Researcher: The target is the DUF4189 domain-containing protein from Xanthomonas euvesicatoria.

Target sequence: MLGAESALLHVRPLGFTDFIASAGTAQWGQVIGGQGVAACAPIPQPGSNLPQESRPTGKWIKTWGAIAMGWVGPIPYYGVPVGKLSKSDAESDALERCAKKGPKNCEIKLTYFNQCSAIAEPQTAENLIPDGSTTVFVGNASLDGAANQAAEECKAKNKNFDVGCKVIYNACSNQLFEKY

Starting minibinder: QHMSAFEKRKRAYEKIPGVTLYPKKIDGIPALLIEHDGEYYLDYDIIVYSLTKQQAEAFIASL

The predicted pose of the binder on its target:
């Protein structure tokens, strides 16, 4: 059978750095495939205890998330991007996603990086948000930590209302690995 | 409940089949030697370095 097929069919196993570039926390935000030519890649800072002549293979970069909220009448709408490469990109995207849903009064409520967030809403038994109540936005290192903290703060801030607190959003924006 | 960026990376590495991790602090900064499929790496101050086997053995001996 055609002996040249080895040159035509090139399959290589994934190395460790390929694995972390595809698997790490990138699943929350899309890694923009860009040039990959990061001319401004940081020069490694060798510590006194670093192995001599070690070769850098890539870096973990921060990613940003943001939460924007707006209202159409009594109904809230949100923009909740994660995995953005800058603070301004996350905030612009959050406002755009929120505005696309109809509100004209969208505002940033939380901006965060390399962590998780949650939204807790104070809702009546009819799933309505009372005028004057406080929706809570929390950043936390862990997914469950953000949800629990949001629920607790929501209960505390809304104790004068006949409401339960519902965690309606919970997500992370984690570092992603950029290969050199 | 407070988990650093280093701890989140460490947990991500732990999900990789066949990985072995050796944590250490270098100059007060968390470092992590990673052994995977006969290869060695060091995660230190957000940079991941490729190490020789000899360099990895020296790291382990210093634990």
């Amino acid at each position: 059978m055609l002996g040249a097929e080895s040159a035509l069919l090139h399959v290589r196993p994934l190395g460790f750095t390929d694995f972390i570039a595809s698997a790490g926390t990138a699943q929350w935000g899309q890694v923009i495939g860009g040039q990959g030519v990061a001319a401004c890649a940081p020069i490694p800072q060798p510590g006194s205890n670093l192995p001599q002549e070690s070769r850098p293979t890539g870096k973990w970069i921060k990613t940003w998330g943001a939460i924007a909220m707006g209202w159409v009448g009594p109904i809230p709408y949100y923009g909740v991007p994660v995995g953005k490469l800058s603070k301004s990109d996350a905030e612009s995207d959050a406002l755009e996603r929120c505005a696309k849903k109809g509100p004209k009064n969208c505002e940033i409520k939380l901006t965060y990086f390399n962590q998780c967030s949650a939204i807790a809403e104070p809702q009546t038994a009819e799933n309505l948000i009372p005028d004057g109540s406080t929706t809570v936005f929390v950043g936390n290192a862990s997914l469950d930590g953000a949800a629990n903290q949001a629920a607790e703060e929501c209960k505390a801030k809304n104790k004068n209302f006949d409401v339960g607190c519902k965690v309606i959003y919970n997500a992370c924006s984690n570092q992603l690995f950029e290969k050199y | 409940q407070h988990m650093s960026a280093f701890e989140k990376r460490k947990r991500a590495y732990e999900k990789i089949p066949g990985v072995t991790l050796y944590p250490k602090k270098i100059d007060g900064i968390p470092a992590l030697l990673i052994e995977h499929d006969g290869e060695y790496y060091l995660d230190y101050d957000i940079i991941v370095y490729s190490l020789t086997k000899q360099q990895a053995e020296a790291f382990i001996a210093s634990l």

Modeller: Every structure and outcome here comes from prediction, and none from measurement.

Researcher: What does A12->W do in the binder's first helix?

Modeller: The alanine has no steady target contact. Predicted affinity stays about level, so we keep the starting design. Tryptophan reaches the target's F19, I20 and A23, but covering that patch apparently adds little.

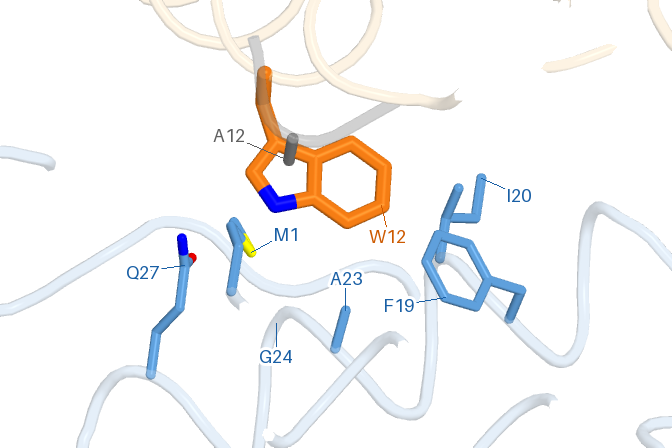
A12->W near target F19, I20 and A23, with the old side chain gray, the new one orange and target residues blue. Here and below, any dashes link polar atoms that lie close in one sampled model; a bond that most other predictions lack is treated as absent in the text.

Researcher: And K8->Q, in the same helix?

Modeller: The lysine hydrogen-bonds to target N174 and the backbone of A141. This mutant is a predicted gain and becomes the best design so far. Glutamine rests against target W28 and N114, hydrogen-bonding to the N114 backbone and to Q175. Binder M3 also meets target A141, and the backbone of binder A5 bonds to target Q175. A neutral amide, able to both donate and accept hydrogen bonds, may seat this helix better.

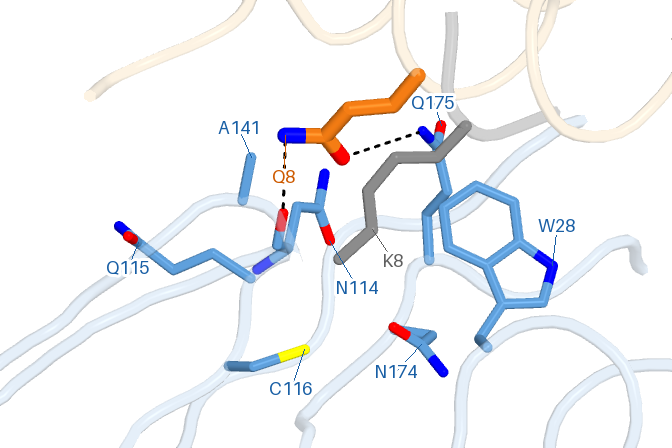
K8->Q with target W28, N114, A141, N174 and Q175.

Researcher: Binder Y41, in strand 3, lies against target F16 and T17. What about Y41->W?

Modeller: The calculation has no real preference, so tyrosine stays. The larger ring adds target T57, while binder Q8 loses its bond to target Q175, possibly an even trade.

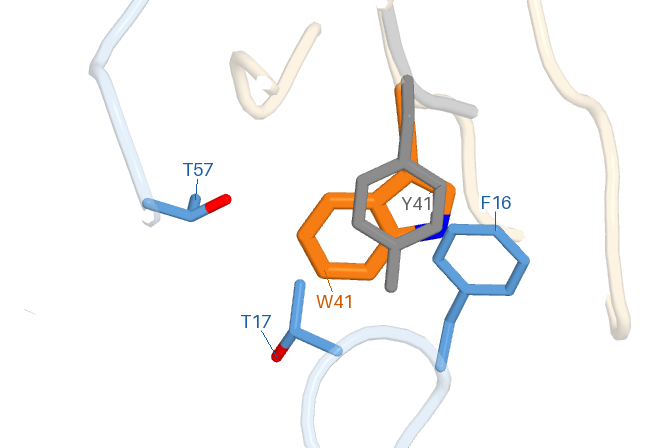
Y41->W beside target F16, T17 and T57.

Researcher: In strand 4, binder S50 pairs backbone to backbone with target R55. How does S50->V fare?

Modeller: Predicted binding is essentially unchanged, and serine remains. Valine preserves the pairing and touches target R55 and T57, though binder Q8 again loses its bond to target Q175. The backbone probably matters most here.

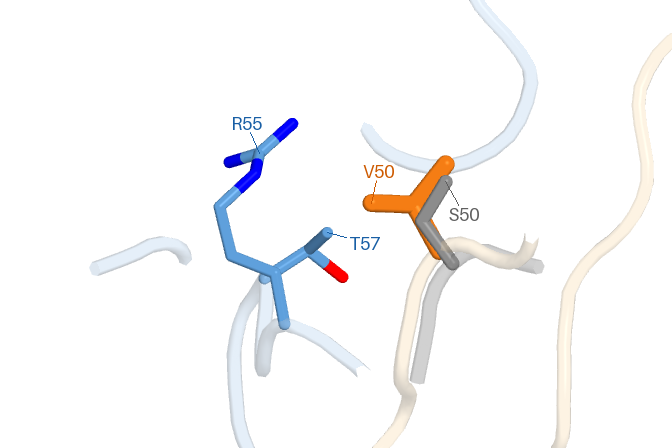
S50->V alongside target R55 and T57.

Researcher: Its neighbour L51 touches target P51 and S54. What happens with L51->E?

Modeller: Predicted affinity falls sharply, so we keep leucine. The mutant cannot be placed reliably on the target. A likely cause is that glutamate's charge would have to shed water beside a proline ring that offers no compensating bond.

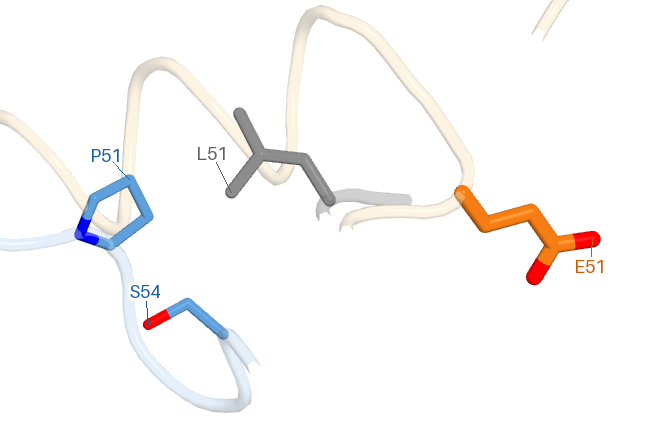
L51->E overlaid on the earlier design's pose, near target P51 and S54.

Researcher: What does A12->W do with Q8 in the binder?

Modeller: The alanine now touches target W28. This time the mutation is favored by the calculation and is carried forward. Tryptophan lies against target A23 and W60. Q8 may have shifted the helix enough to offer the ring a better site, so a mutation's value can depend on its neighbours.

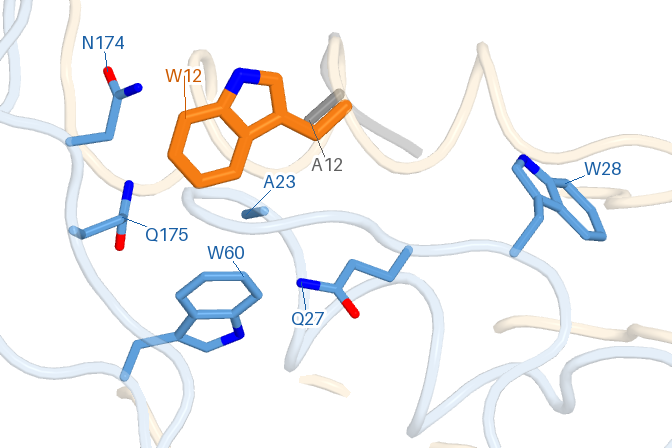
A12->W among target A23, W28, W60, N174 and Q175.

Researcher: Binder Q55, in helix 2, contacts target E53 and S54. What about Q55->P?

Modeller: It is predicted to improve binding and joins the best design so far. Proline sits against target Q52 instead. Removing the long polar side chain may let this target loop settle more comfortably.

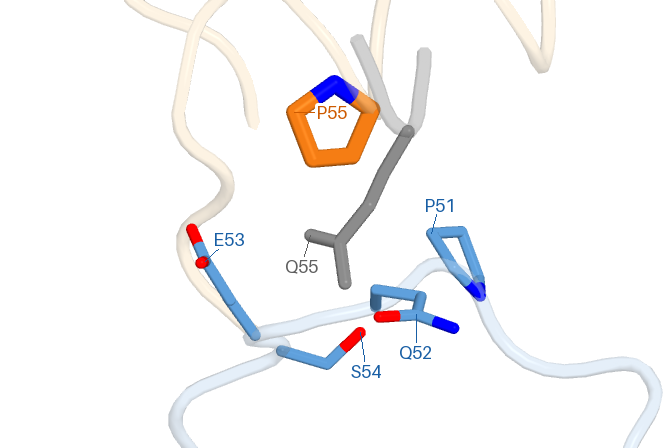
Q55->P beside target P51, Q52, E53 and S54.

Researcher: How about A5->D/L32->A, in the binder's helix 1 and strand 2?

Modeller: The A5 backbone bonds to target Q175, while L32 has no consistent target contact. Predicted affinity rises, and both mutations are kept. Aspartate retains the backbone bond and adds packing and a hydrogen bond with target N114, while binder A32 stays off the interface. The new bond is a plausible explanation, but neither mutation appears alone, so neither can take the credit.

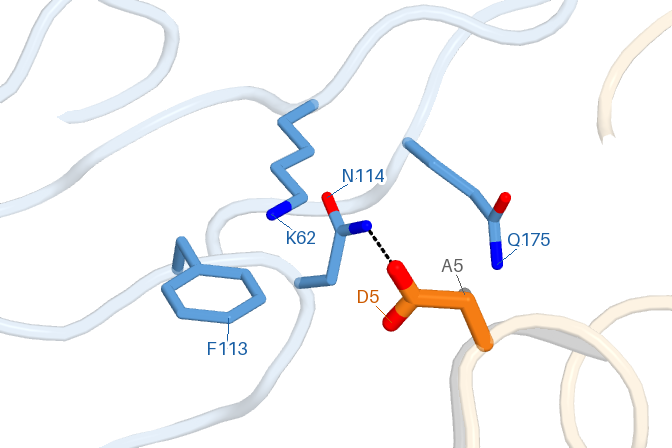
A5->D with target K62, F113, N114 and Q175.

Researcher: Binder H36, in strand 2, leans on target F16. What does H36->K do?

Modeller: It makes little predicted difference, so histidine stays. Lysine only grazes F16, and binder I16 and V19 lose their contacts with that ring. The contacts don't explain why this costs so little.

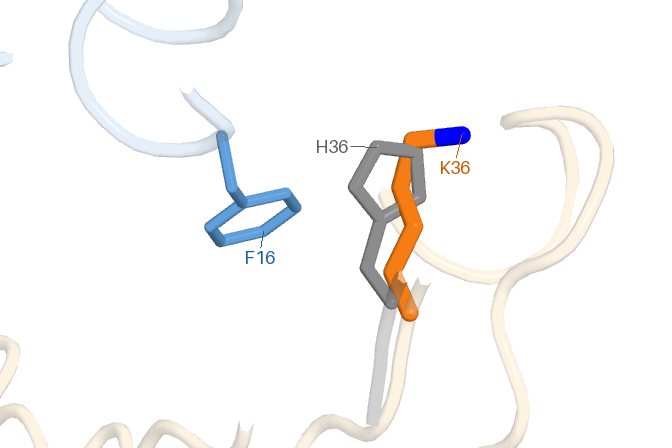
H36->K next to target F16.

Researcher: And L51->H, where the binder's strand 4 meets target P51 and S54?

Modeller: That is a large predicted loss, and leucine is retained. No dependable bound arrangement emerges. Histidine is usually neutral, so charge alone probably cannot explain both replacements here. The site seems to need leucine's shape and nonpolar surface.

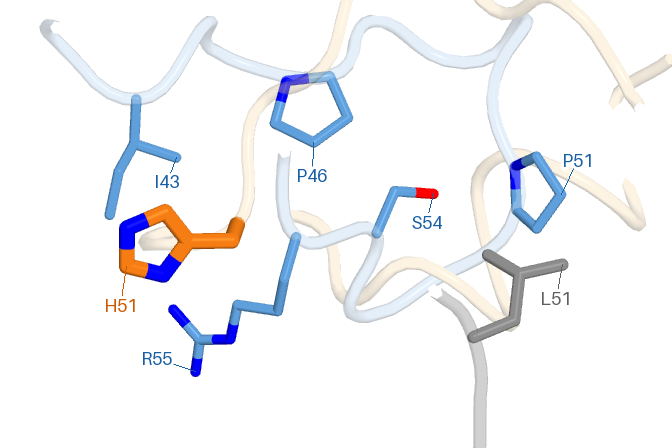
L51->H superimposed on the earlier design's pose, with target P46, P51, S54 and R55.

Researcher: What about H36->E, at the binder histidine touching target F16?

Modeller: The calculation rates it about equal, and it is not adopted. Glutamate hardly reaches F16. With either charge tolerated, this position looks peripheral.

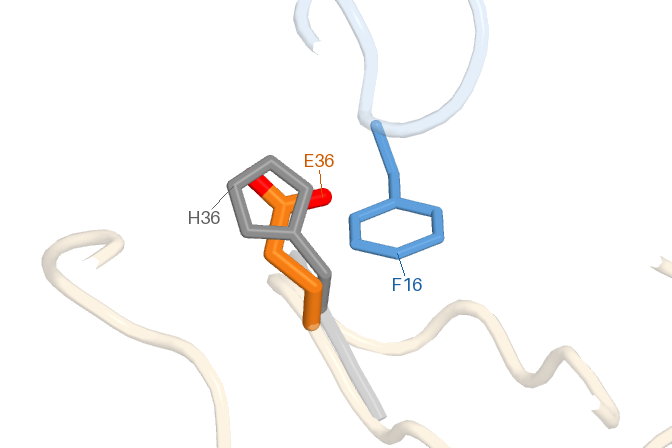
H36->E beside target F16.

Researcher: Binder I34, in that strand, also contacts target F16. How does I34->V compare?

Modeller: Modelled affinity holds steady, and we keep isoleucine. Valine still meets the ring, suggesting that the extra carbon is dispensable.

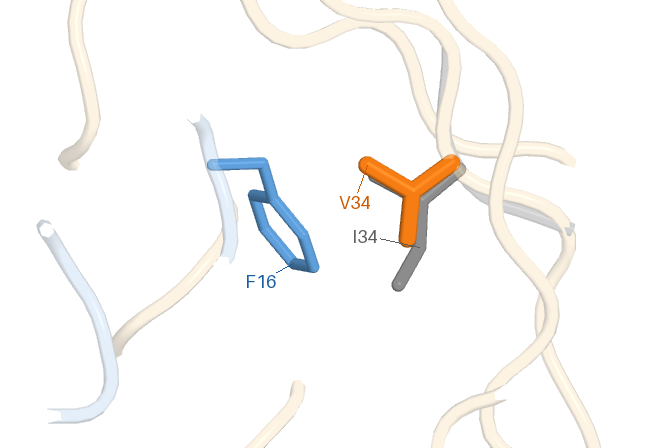
I34->V with target F16.

Researcher: In the loop after helix 1, binder I16 touches target F16 and F19. What about I16->L?

Modeller: Neither a gain nor a loss is predicted, so isoleucine remains. Leucine holds only F19. Target I20 exchanges binder Y13 for W12 as a partner, and binder V19 leaves target F16. This hydrophobic patch seems to tolerate some repacking.

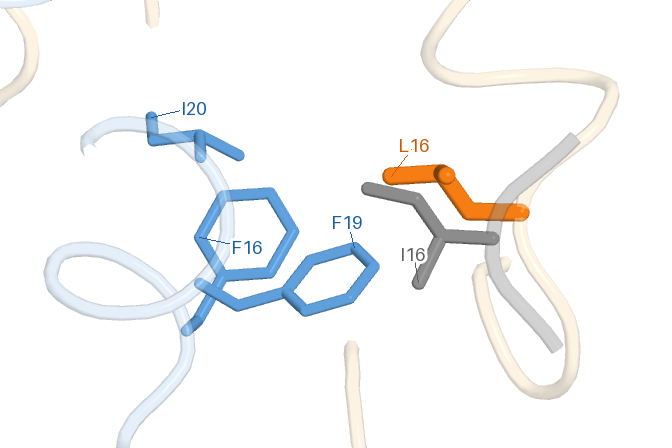
I16->L near target F16, F19 and I20.

Researcher: What happens with R9->L in the binder's first helix?

Modeller: Arginine lies along target W60 and Q175 and hydrogen-bonds to the latter. The mutant is strongly disfavored by the calculation and is set aside. Its placement is too uncertain to read contacts from. Arginine probably supplies both a broad surface against the tryptophan and a polar tip for the glutamine, whereas leucine is shorter and its side chain cannot hydrogen-bond.

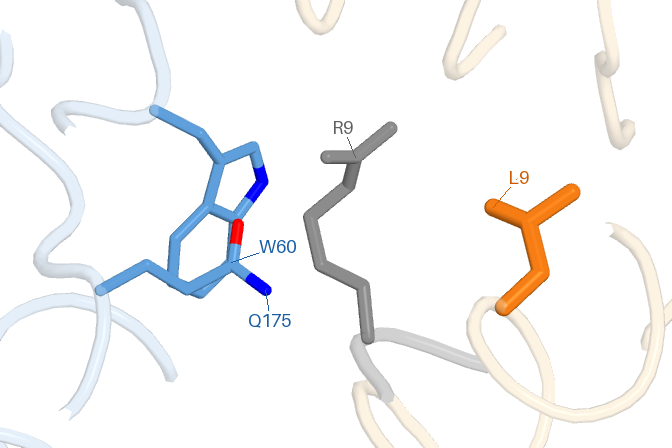
R9->L laid onto the earlier design's pose, beside target W60 and Q175.

Researcher: Binder P55, in helix 2, rests on target Q52. What does P55->G do?

Modeller: Computed affinity barely moves, and proline stays. Glycine just brushes target P51, and binder D27 loses its packing against target N49. Since flexible glycine does about as well, the earlier gain may owe more to removing glutamine than to proline's rigidity.

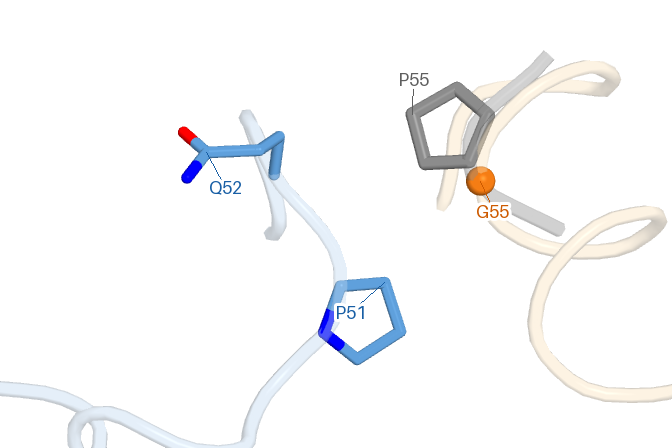
P55->G near target P51 and Q52.

Researcher: In strand 4, binder Y49 spans target L50, S54, R55 and P56. And Y49->I?

Modeller: It is predicted to impair binding severely, so tyrosine is kept. Isoleucine reaches only S54 and R55. Binder D27 also lets go of target N49, and binder L42 of target P51, although binder Y41 gains target T57. The broad ring may hold the target's loop in place for these other contacts.

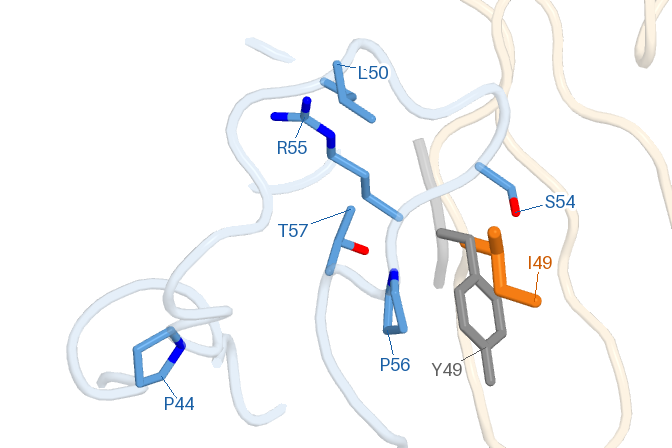
Y49->I among target L50, S54, R55 and P56.

Researcher: Binder I26, in strand 1, touches target N49. How does I26->L fare?

Modeller: Predicted binding is much the same, so isoleucine stays. Leucine makes the same contact, and the branching of the side chain appears unimportant.

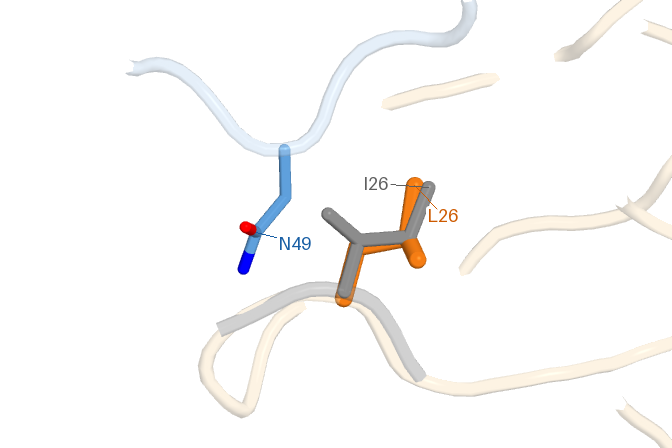
I26->L beside target N49.

Researcher: Which design is best overall?

Modeller: The one carrying A5->D/K8->Q/A12->W/L32->A/Q55->P. It shows a large predicted gain over the start, with a confidently modelled interface.

Its sequence: QHMSDFEQRKRWYEKIPGVTLYPKKIDGIPAALIEHDGEYYLDYDIIVYSLTKQPAEAFIASL

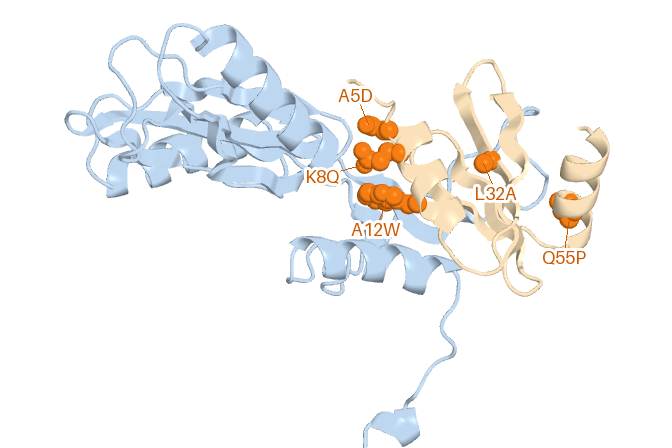
The final complex, with the target pale blue, the binder pale orange and side chains that differ from the start as orange spheres.

Researcher: What does this target want from a binder?

Modeller: The predictions favor backbone pairing of binder I46, V48 and S50 with target R55, T57, G58 and W60. Alongside it, they favor a broad aromatic side chain at binder position 49, nonpolar leucine at 51 and a compact residue at 55.

In the binder's first helix, they favor arginine at 9 against target W60 and Q175, and glutamine at 8 bonding to target N114 and Q175. With that glutamine present, tryptophan suits position 12, ending up against target W60, N174 and Q175. Aspartate at 5 is supported only together with alanine at 32.

Binder Y13, I16, I34 and Y41 cover the hydrophobic patch around target F16, where similar side chains at 16, 34 and 41 change little. The mutations to avoid, by these predictions, are those that put a charged or polar group at binder position 51, or swap R9 or Y49 for a shorter aliphatic side chain.